# Tuning a minibinder for a Deinococcus sedimenti protein

The target is a DUF7669 domain-containing protein from Deinococcus sedimenti.

Target sequence: MMHSHTLILEVMLALHAAGEVPFRASDVYRVLQQRSAPYKEMSVRTSIYSQTLTLKGGELIALQRIGRGTYQVADPDAAHAALQAAQQSG

Starting binder: NKDIINVLDLIISHLEPTGEVDLAINILEDLAYDQRRHPAGSELRDLYRYVKANRYSKDKKSIALSAIRKLRKKLQ

A model of the two together, with the target as the first chain:
Amino acid sequence: MMHSHTLILEVMLALHAAGEVPFRASDVYRVLQQRSAPYKEMSVRTSIYSQTLTLKGGELIALQRIGRGTYQVADPDAAHAALQAAQQSG
Amino acid sequence: NKDIINVLDLIISHLEPTGEVDLAINILEDLAYDQRRHPAGSELRDLYRYVKANRYSKDKKSIALSAIRKLRKKLQ
């Protein structure tokens, strides 16, 4: 079974591919519920918050906050690389 | 309150080594809005506003850490 971080990243990429840009944490949670993932909404939000902190300082930003509670995948190639790495370690 | 405390701890753990108050402000804004109906919602909004109001102070890092830690302790 996929870890919550990996599944959250996969959902963010799916929203991006569907043209749902920008998206909210509630959009990610909605898709996870549709996939019957057993994560509570606050865990999803905390994961998103953590990801907005990780890439500060000139590293490639996979997730970008663009407004109050709104996000986008800033670099789809970086996000796909992060997803691939997470799947291989899980 | 545990979920809120976890986010405050996430902010503290980043803010203490980096001093990146703008990132803390962003997360506090989103947390305060998401938790607006929680019993602590008004205190989270006040925390966000206070940290934001002091974002240009040369003491912004210490002001933010002190305020975040104070609310964290109250919610504990």

Every structure and outcome here is a computed prediction, with no experimental confirmation.

## 1. D3E and E29A

Imagine the starting binder, our first baseline, with D3E and E29A. How would its affinity compare? It is predicted to be far lower.

In the baseline, binder D3 on helix 1 pairs with target K40 and touches M42, while binder E29 on helix 2 pairs with target R65 and touches R68. The variant has no reliable pose. Losing an acid beside those arginines may hurt, but either mutation could be responsible.

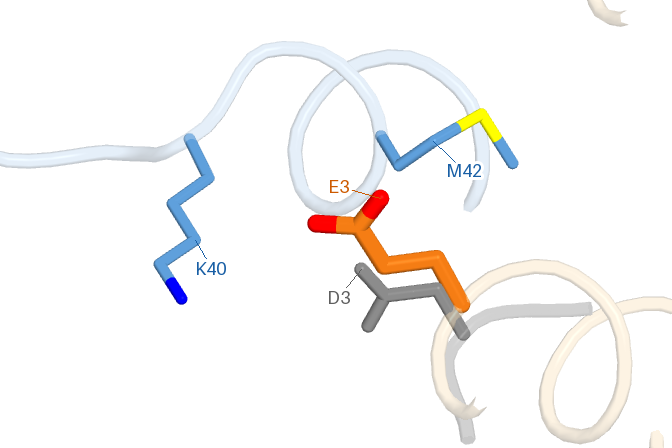
D3E near target K40 and M42, with the old side chain in gray, the new one in orange and target residues in blue. Each close-up shows one of several predicted models, with close polar atoms joined by dashes; the text goes by what most predictions agree on, which may be fewer bonds.

## 2. L10A and E29D

Do L10A and E29D make the binder stickier? Yes, the prediction is stickier, and this becomes the baseline.

On helix 1, alanine keeps leucine's contacts with target S50 and L53 but loses Y49. The shorter acid at binder position 29 forms a salt bridge with target R68 in place of R65. Other contacts shift too, and neither mutation can take sole credit.

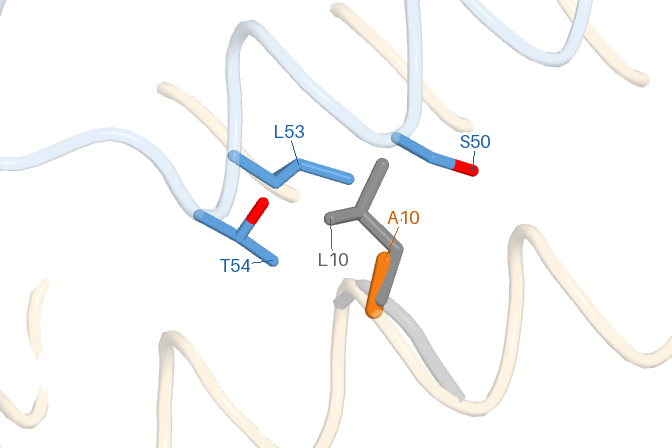
L10A near target S50, L53 and T54, with the old binder laid onto the new pose.

## 3. D34Y

Is D34Y expected to enhance or reduce affinity? It is expected to reduce it sharply.

Binder D34, on helix 2, forms a salt bridge with target R45, hydrogen-bonds to Y49 and touches M42. Tyrosine removes the charge and adds bulk, which this baseline seems unable to accommodate: its placement becomes uncertain.

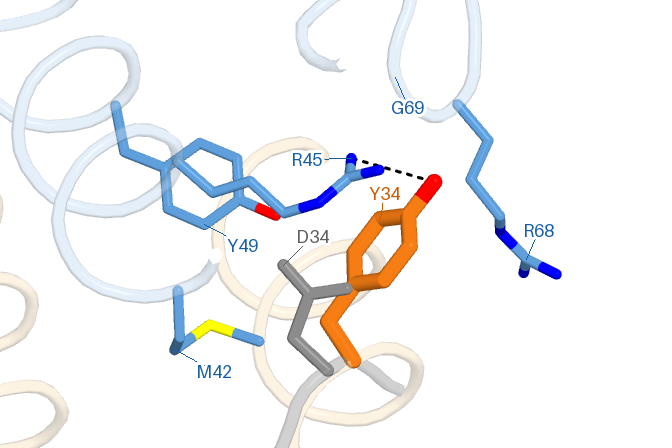
D34Y with target M42, R45, Y49, R68 and G69.

## 4. N6I and N26R

What would you expect from N6I with N26R? Probably much weaker binding.

Binder N6 only grazes target S50, while binder N26 rests against target R65. No convincing complex emerges. An arginine facing another arginine is a plausible culprit, though N6I may contribute.

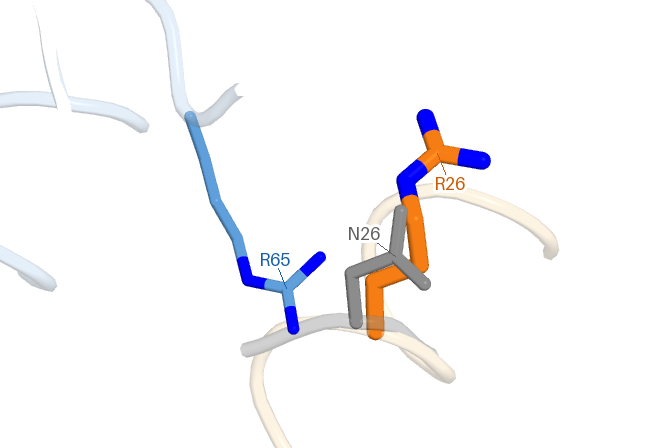
N26R beside target R65.

## 5. H14F and D34N

Do H14F and D34N improve recognition of the target? No, predicted recognition is far worse.

Binder H14, on helix 1, lies against target L53, and phenylalanine strips away its polar groups. D34N removes the charge that pairs with target R45. Without a dependable pose, the blame stays unassigned.

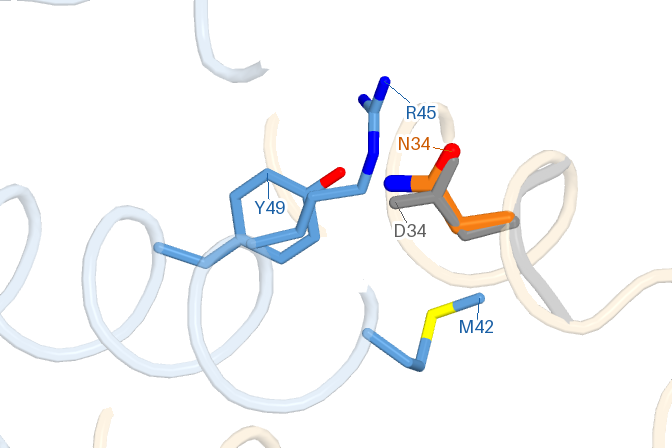
D34N near target M42, R45 and Y49, with the variant laid onto the earlier design's pose.

## 6. I27V

Does I27V give a better, worse or equivalent binder? A better one, as modelled, and it is carried forward.

Both side chains sit on helix 2 against target Y49 and L53. Binder Y33 regains a contact with target R68, while a few others fade. Valine may let the helix settle more comfortably, though the contacts offer no clear explanation.

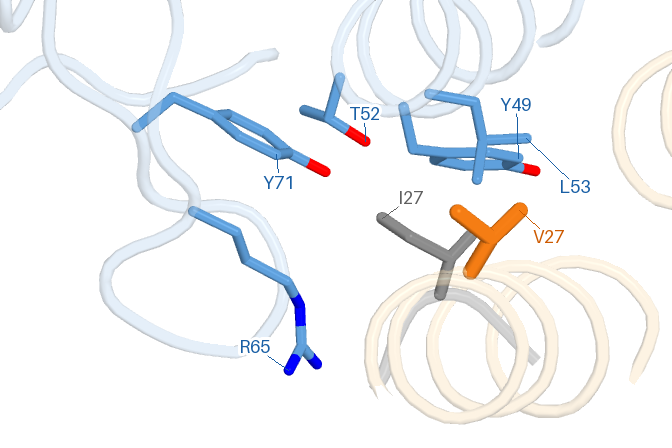
I27V among target Y49, T52, L53, R65 and Y71.

## 7. D29E

Picture the baseline with only D29E changed. Where does its affinity land? Far lower, by prediction.

Binder D29 now forms salt bridges with both target R65 and R68, whereas glutamate keeps only R65. The charge is identical, so the shorter side chain probably positions it better between the arginines.

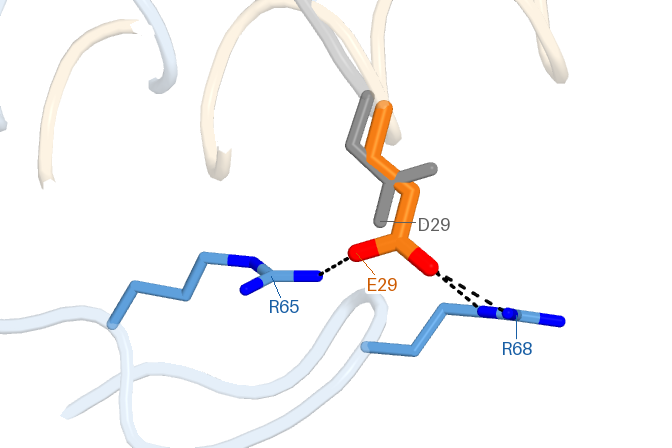
D29E with target R65 and R68.

## 8. L23I and R45Q

Do the binder mutations L23I and R45Q make it stickier? No, it is predicted to be about equally sticky, so the baseline stays.

On helix 2, position 23 trades target K56 for L53. On helix 3, glutamine removes a positive charge near target R68 and makes no lasting contact. The effects could be small or could cancel.

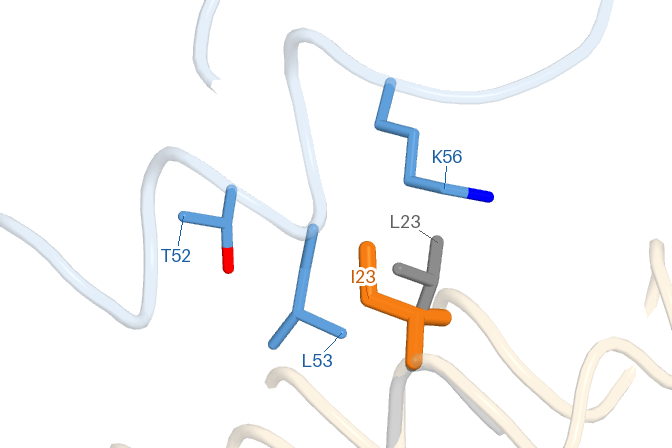
L23I near target T52, L53 and K56.

## 9. Y33Q and D34V

Should Y33Q with D34V enhance or reduce affinity? A large reduction is expected.

Binder Y33 leans on target R68, and glutamine substitutes a hydrogen bond. V34 touches target M42, R45 and Y49 but lacks aspartate's salt bridge and hydrogen bond. Binder V7 and V27 also lose target Y49, suggesting that the pair disturbs the central packing.

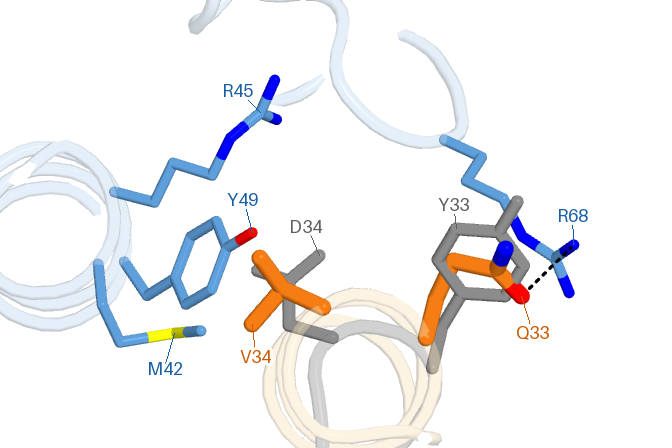
D34V and Y33Q with target M42, R45, Y49 and R68.

## 10. A10V and D29S

What should we expect if A10V and D29S are applied? Much weaker binding is likely.

Binder A10 just brushes target S50 and L53, and valine adds branching there. Serine cannot replace D29's salt bridges to target R65 and R68. The pose becomes unreliable, which fits a need for that acid, although A10V may share the blame.

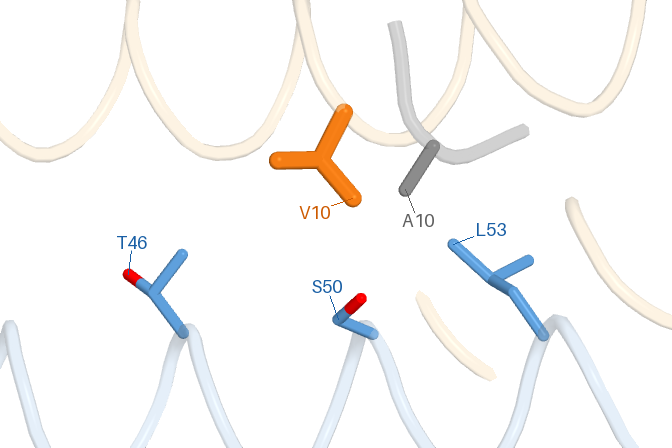
A10V near target T46, S50 and L53.

## 11. L31F

Does L31F sharpen recognition? No, computed recognition deteriorates badly.

Binder L31, on helix 2, touches target Y49. With phenylalanine there is no trustworthy pose, perhaps because the rigid ring crowds that tyrosine or the binder's own helices.

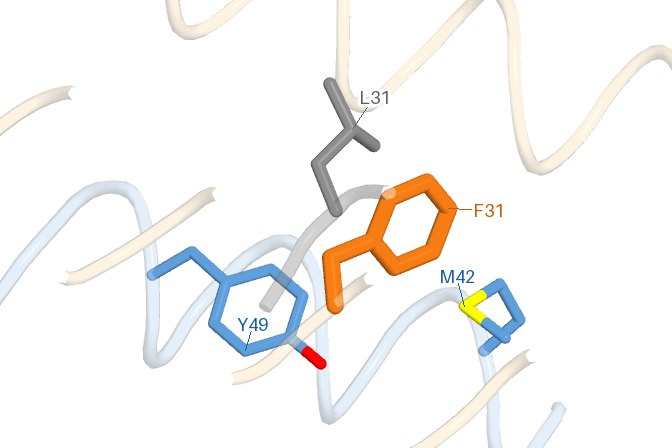
L31F beside target M42 and Y49.

## 12. H14G and N26W

How do H14G and N26W rate: better, worse or equivalent? Far worse, in the prediction.

Glycine removes the side chain covering target L53 and tends to destabilize helices. Tryptophan puts a large ring where binder N26 hydrogen-bonds to target R65. Either could explain why the docking becomes uncertain.

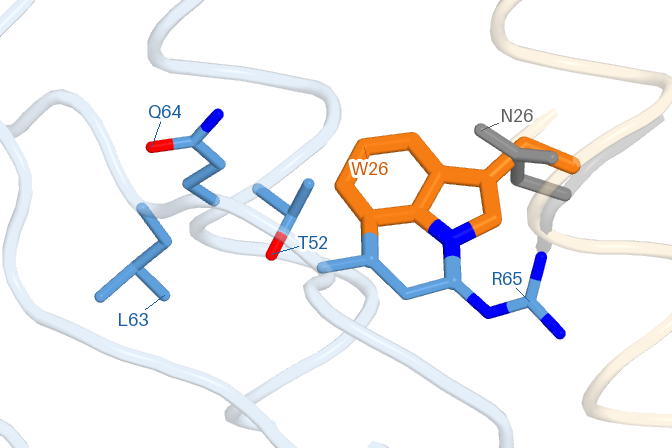
N26W near target T52, L63, Q64 and R65.

## 13. A10L

Suppose A10L is the only change. How does affinity compare? It is predicted to be higher, giving a new baseline.

Alanine hardly reaches target S50 and L53, while leucine packs against both and Y49, probably filling the space better. This reversal suggests that variant 2 owed its gain to E29D, though position 27 has changed since.

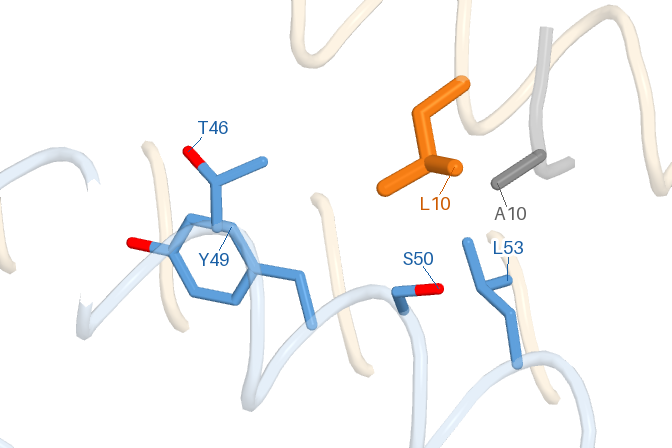
A10L with target T46, Y49, S50 and L53.

## 14. E20R and D34Y

Is the binder stickier with E20R and D34Y? Yes, it is modelled as stickier, and both mutations are kept.

In a binder loop, E20 has no steady partner, and R20 only skims target L55 and G58. Y34 gives up aspartate's bonds to target R45 and Y49, but hydrogen-bonds to E41 and lies across E41, M42 and R45.

D34Y alone fared badly in variant 3. The difference could come from E20R or from the intervening I27V and A10L, so tyrosine's value appears to depend on context.

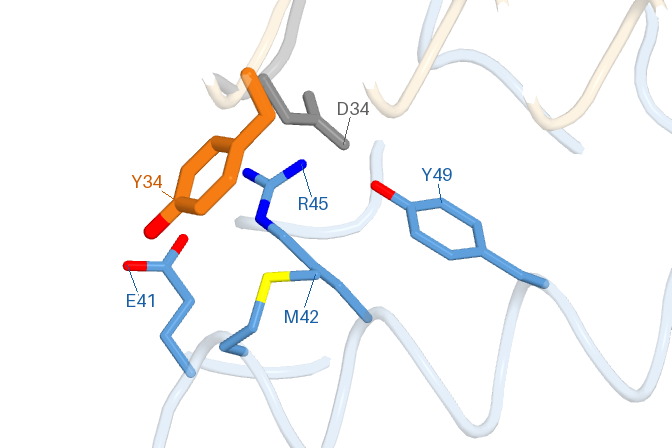
D34Y with target E41, M42, R45 and Y49.

## 15. V27A

Is V27A likely to raise or lower affinity? It is expected to lower it greatly.

Binder V27 nestles against target Y49 and L53, and the alanine variant finds no dependable pose. Given that valine also beat isoleucine, this spot seems to want an intermediate size.

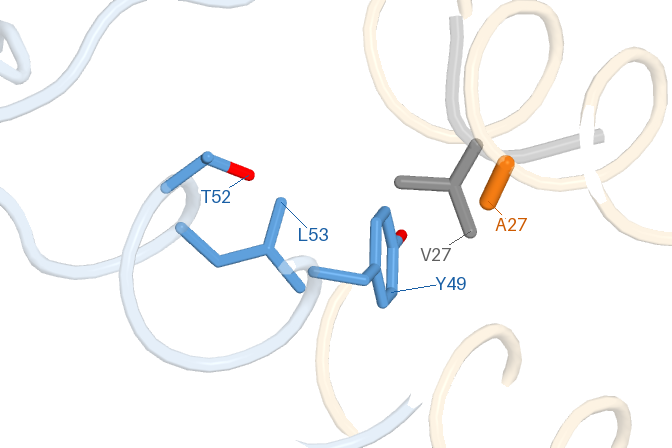
V27A near target Y49, T52 and L53.

## 16. V7I

What would you expect from V7I? Weaker binding, probably.

Binder V7, on helix 1, contacts target Y49. Isoleucine keeps that contact and adds M42, so the contacts don't explain the decline. Touching more of the target is not automatically a gain.

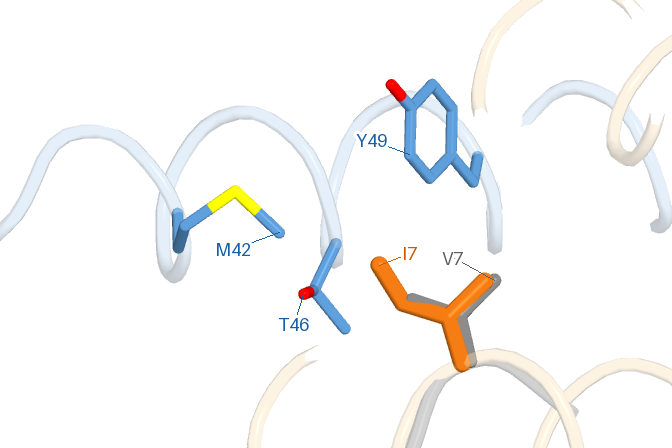
V7I with target M42, T46 and Y49.

## 17. L23I

Does L23I improve recognition? No, predicted recognition falls steeply.

Binder L23 rests on target L53, and isoleucine touches both L53 and L55, leaving no obvious cause. The same mutation was tolerated in variant 8, but alongside R45Q and on a different baseline.

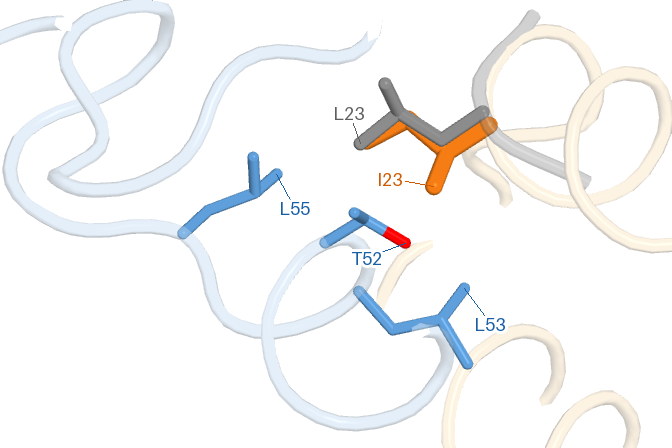
L23I near target T52, L53 and L55.

## 18. L31N and R45Y

Do the binder mutations L31N and R45Y make it better, worse or equivalent? The prediction is far worse.

Binder L31 now only grazes target M42 and Y49, but a polar replacement may upset local packing. Tyrosine at binder position 45 removes the like charge near target R68, yet the variant cannot be placed with confidence. Their separate effects are unknown.

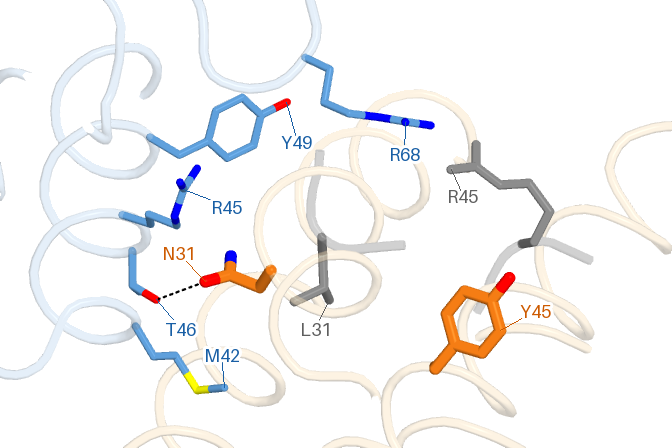
L31N and R45Y with target M42, R45, T46, Y49 and R68.

## What this target wants

The best design is variant 14, which differs from the start by E20R, I27V, E29D and D34Y. It has a confidently modelled interface and is predicted to bind far better than the starting binder.

Final sequence: NKDIINVLDLIISHLEPTGRVDLAINVLDDLAYYQRRHPAGSELRDLYRYVKANRYSKDKKSIALSAIRKLRKKLQ

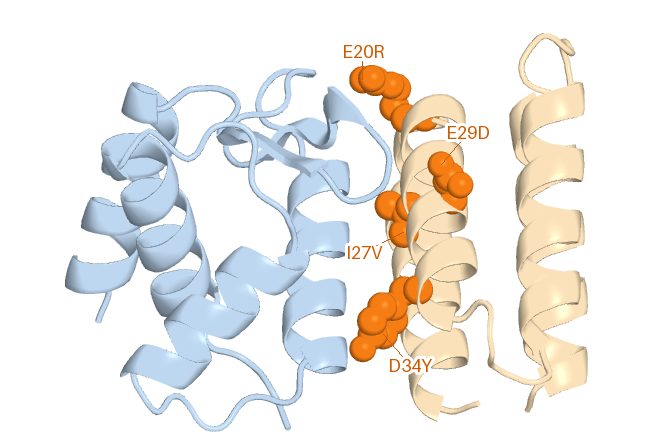
The final complex, with the target in pale blue, the binder in pale orange and side chains that differ from the start as orange spheres.

The predictions favor carefully sized hydrophobic side chains over target Y49 and L53: valine at binder positions 7 and 27, and leucine at 10, 23 and 31. Binder H14 also covers L53 and hydrogen-bonds to its backbone.

Facing target R65 and R68, they favor a short acid at binder position 29. Binder D30, never mutated, pairs with target R65 and hydrogen-bonds to Y71 and the G69 backbone. Binder N26 and Y33 flank these acids, contacting target R65 and R68 respectively. Tyrosine at binder position 34 suits target E41, M42 and R45, but was favored only alongside R20, L10 and V27.

The predictions argue against lengthening D29, shrinking V27, enlarging V7 or L31, and swapping L23 for isoleucine on its own. More tentatively, since the evidence comes from paired mutations, avoid neutralizing position 29 or replacing H14 or N26.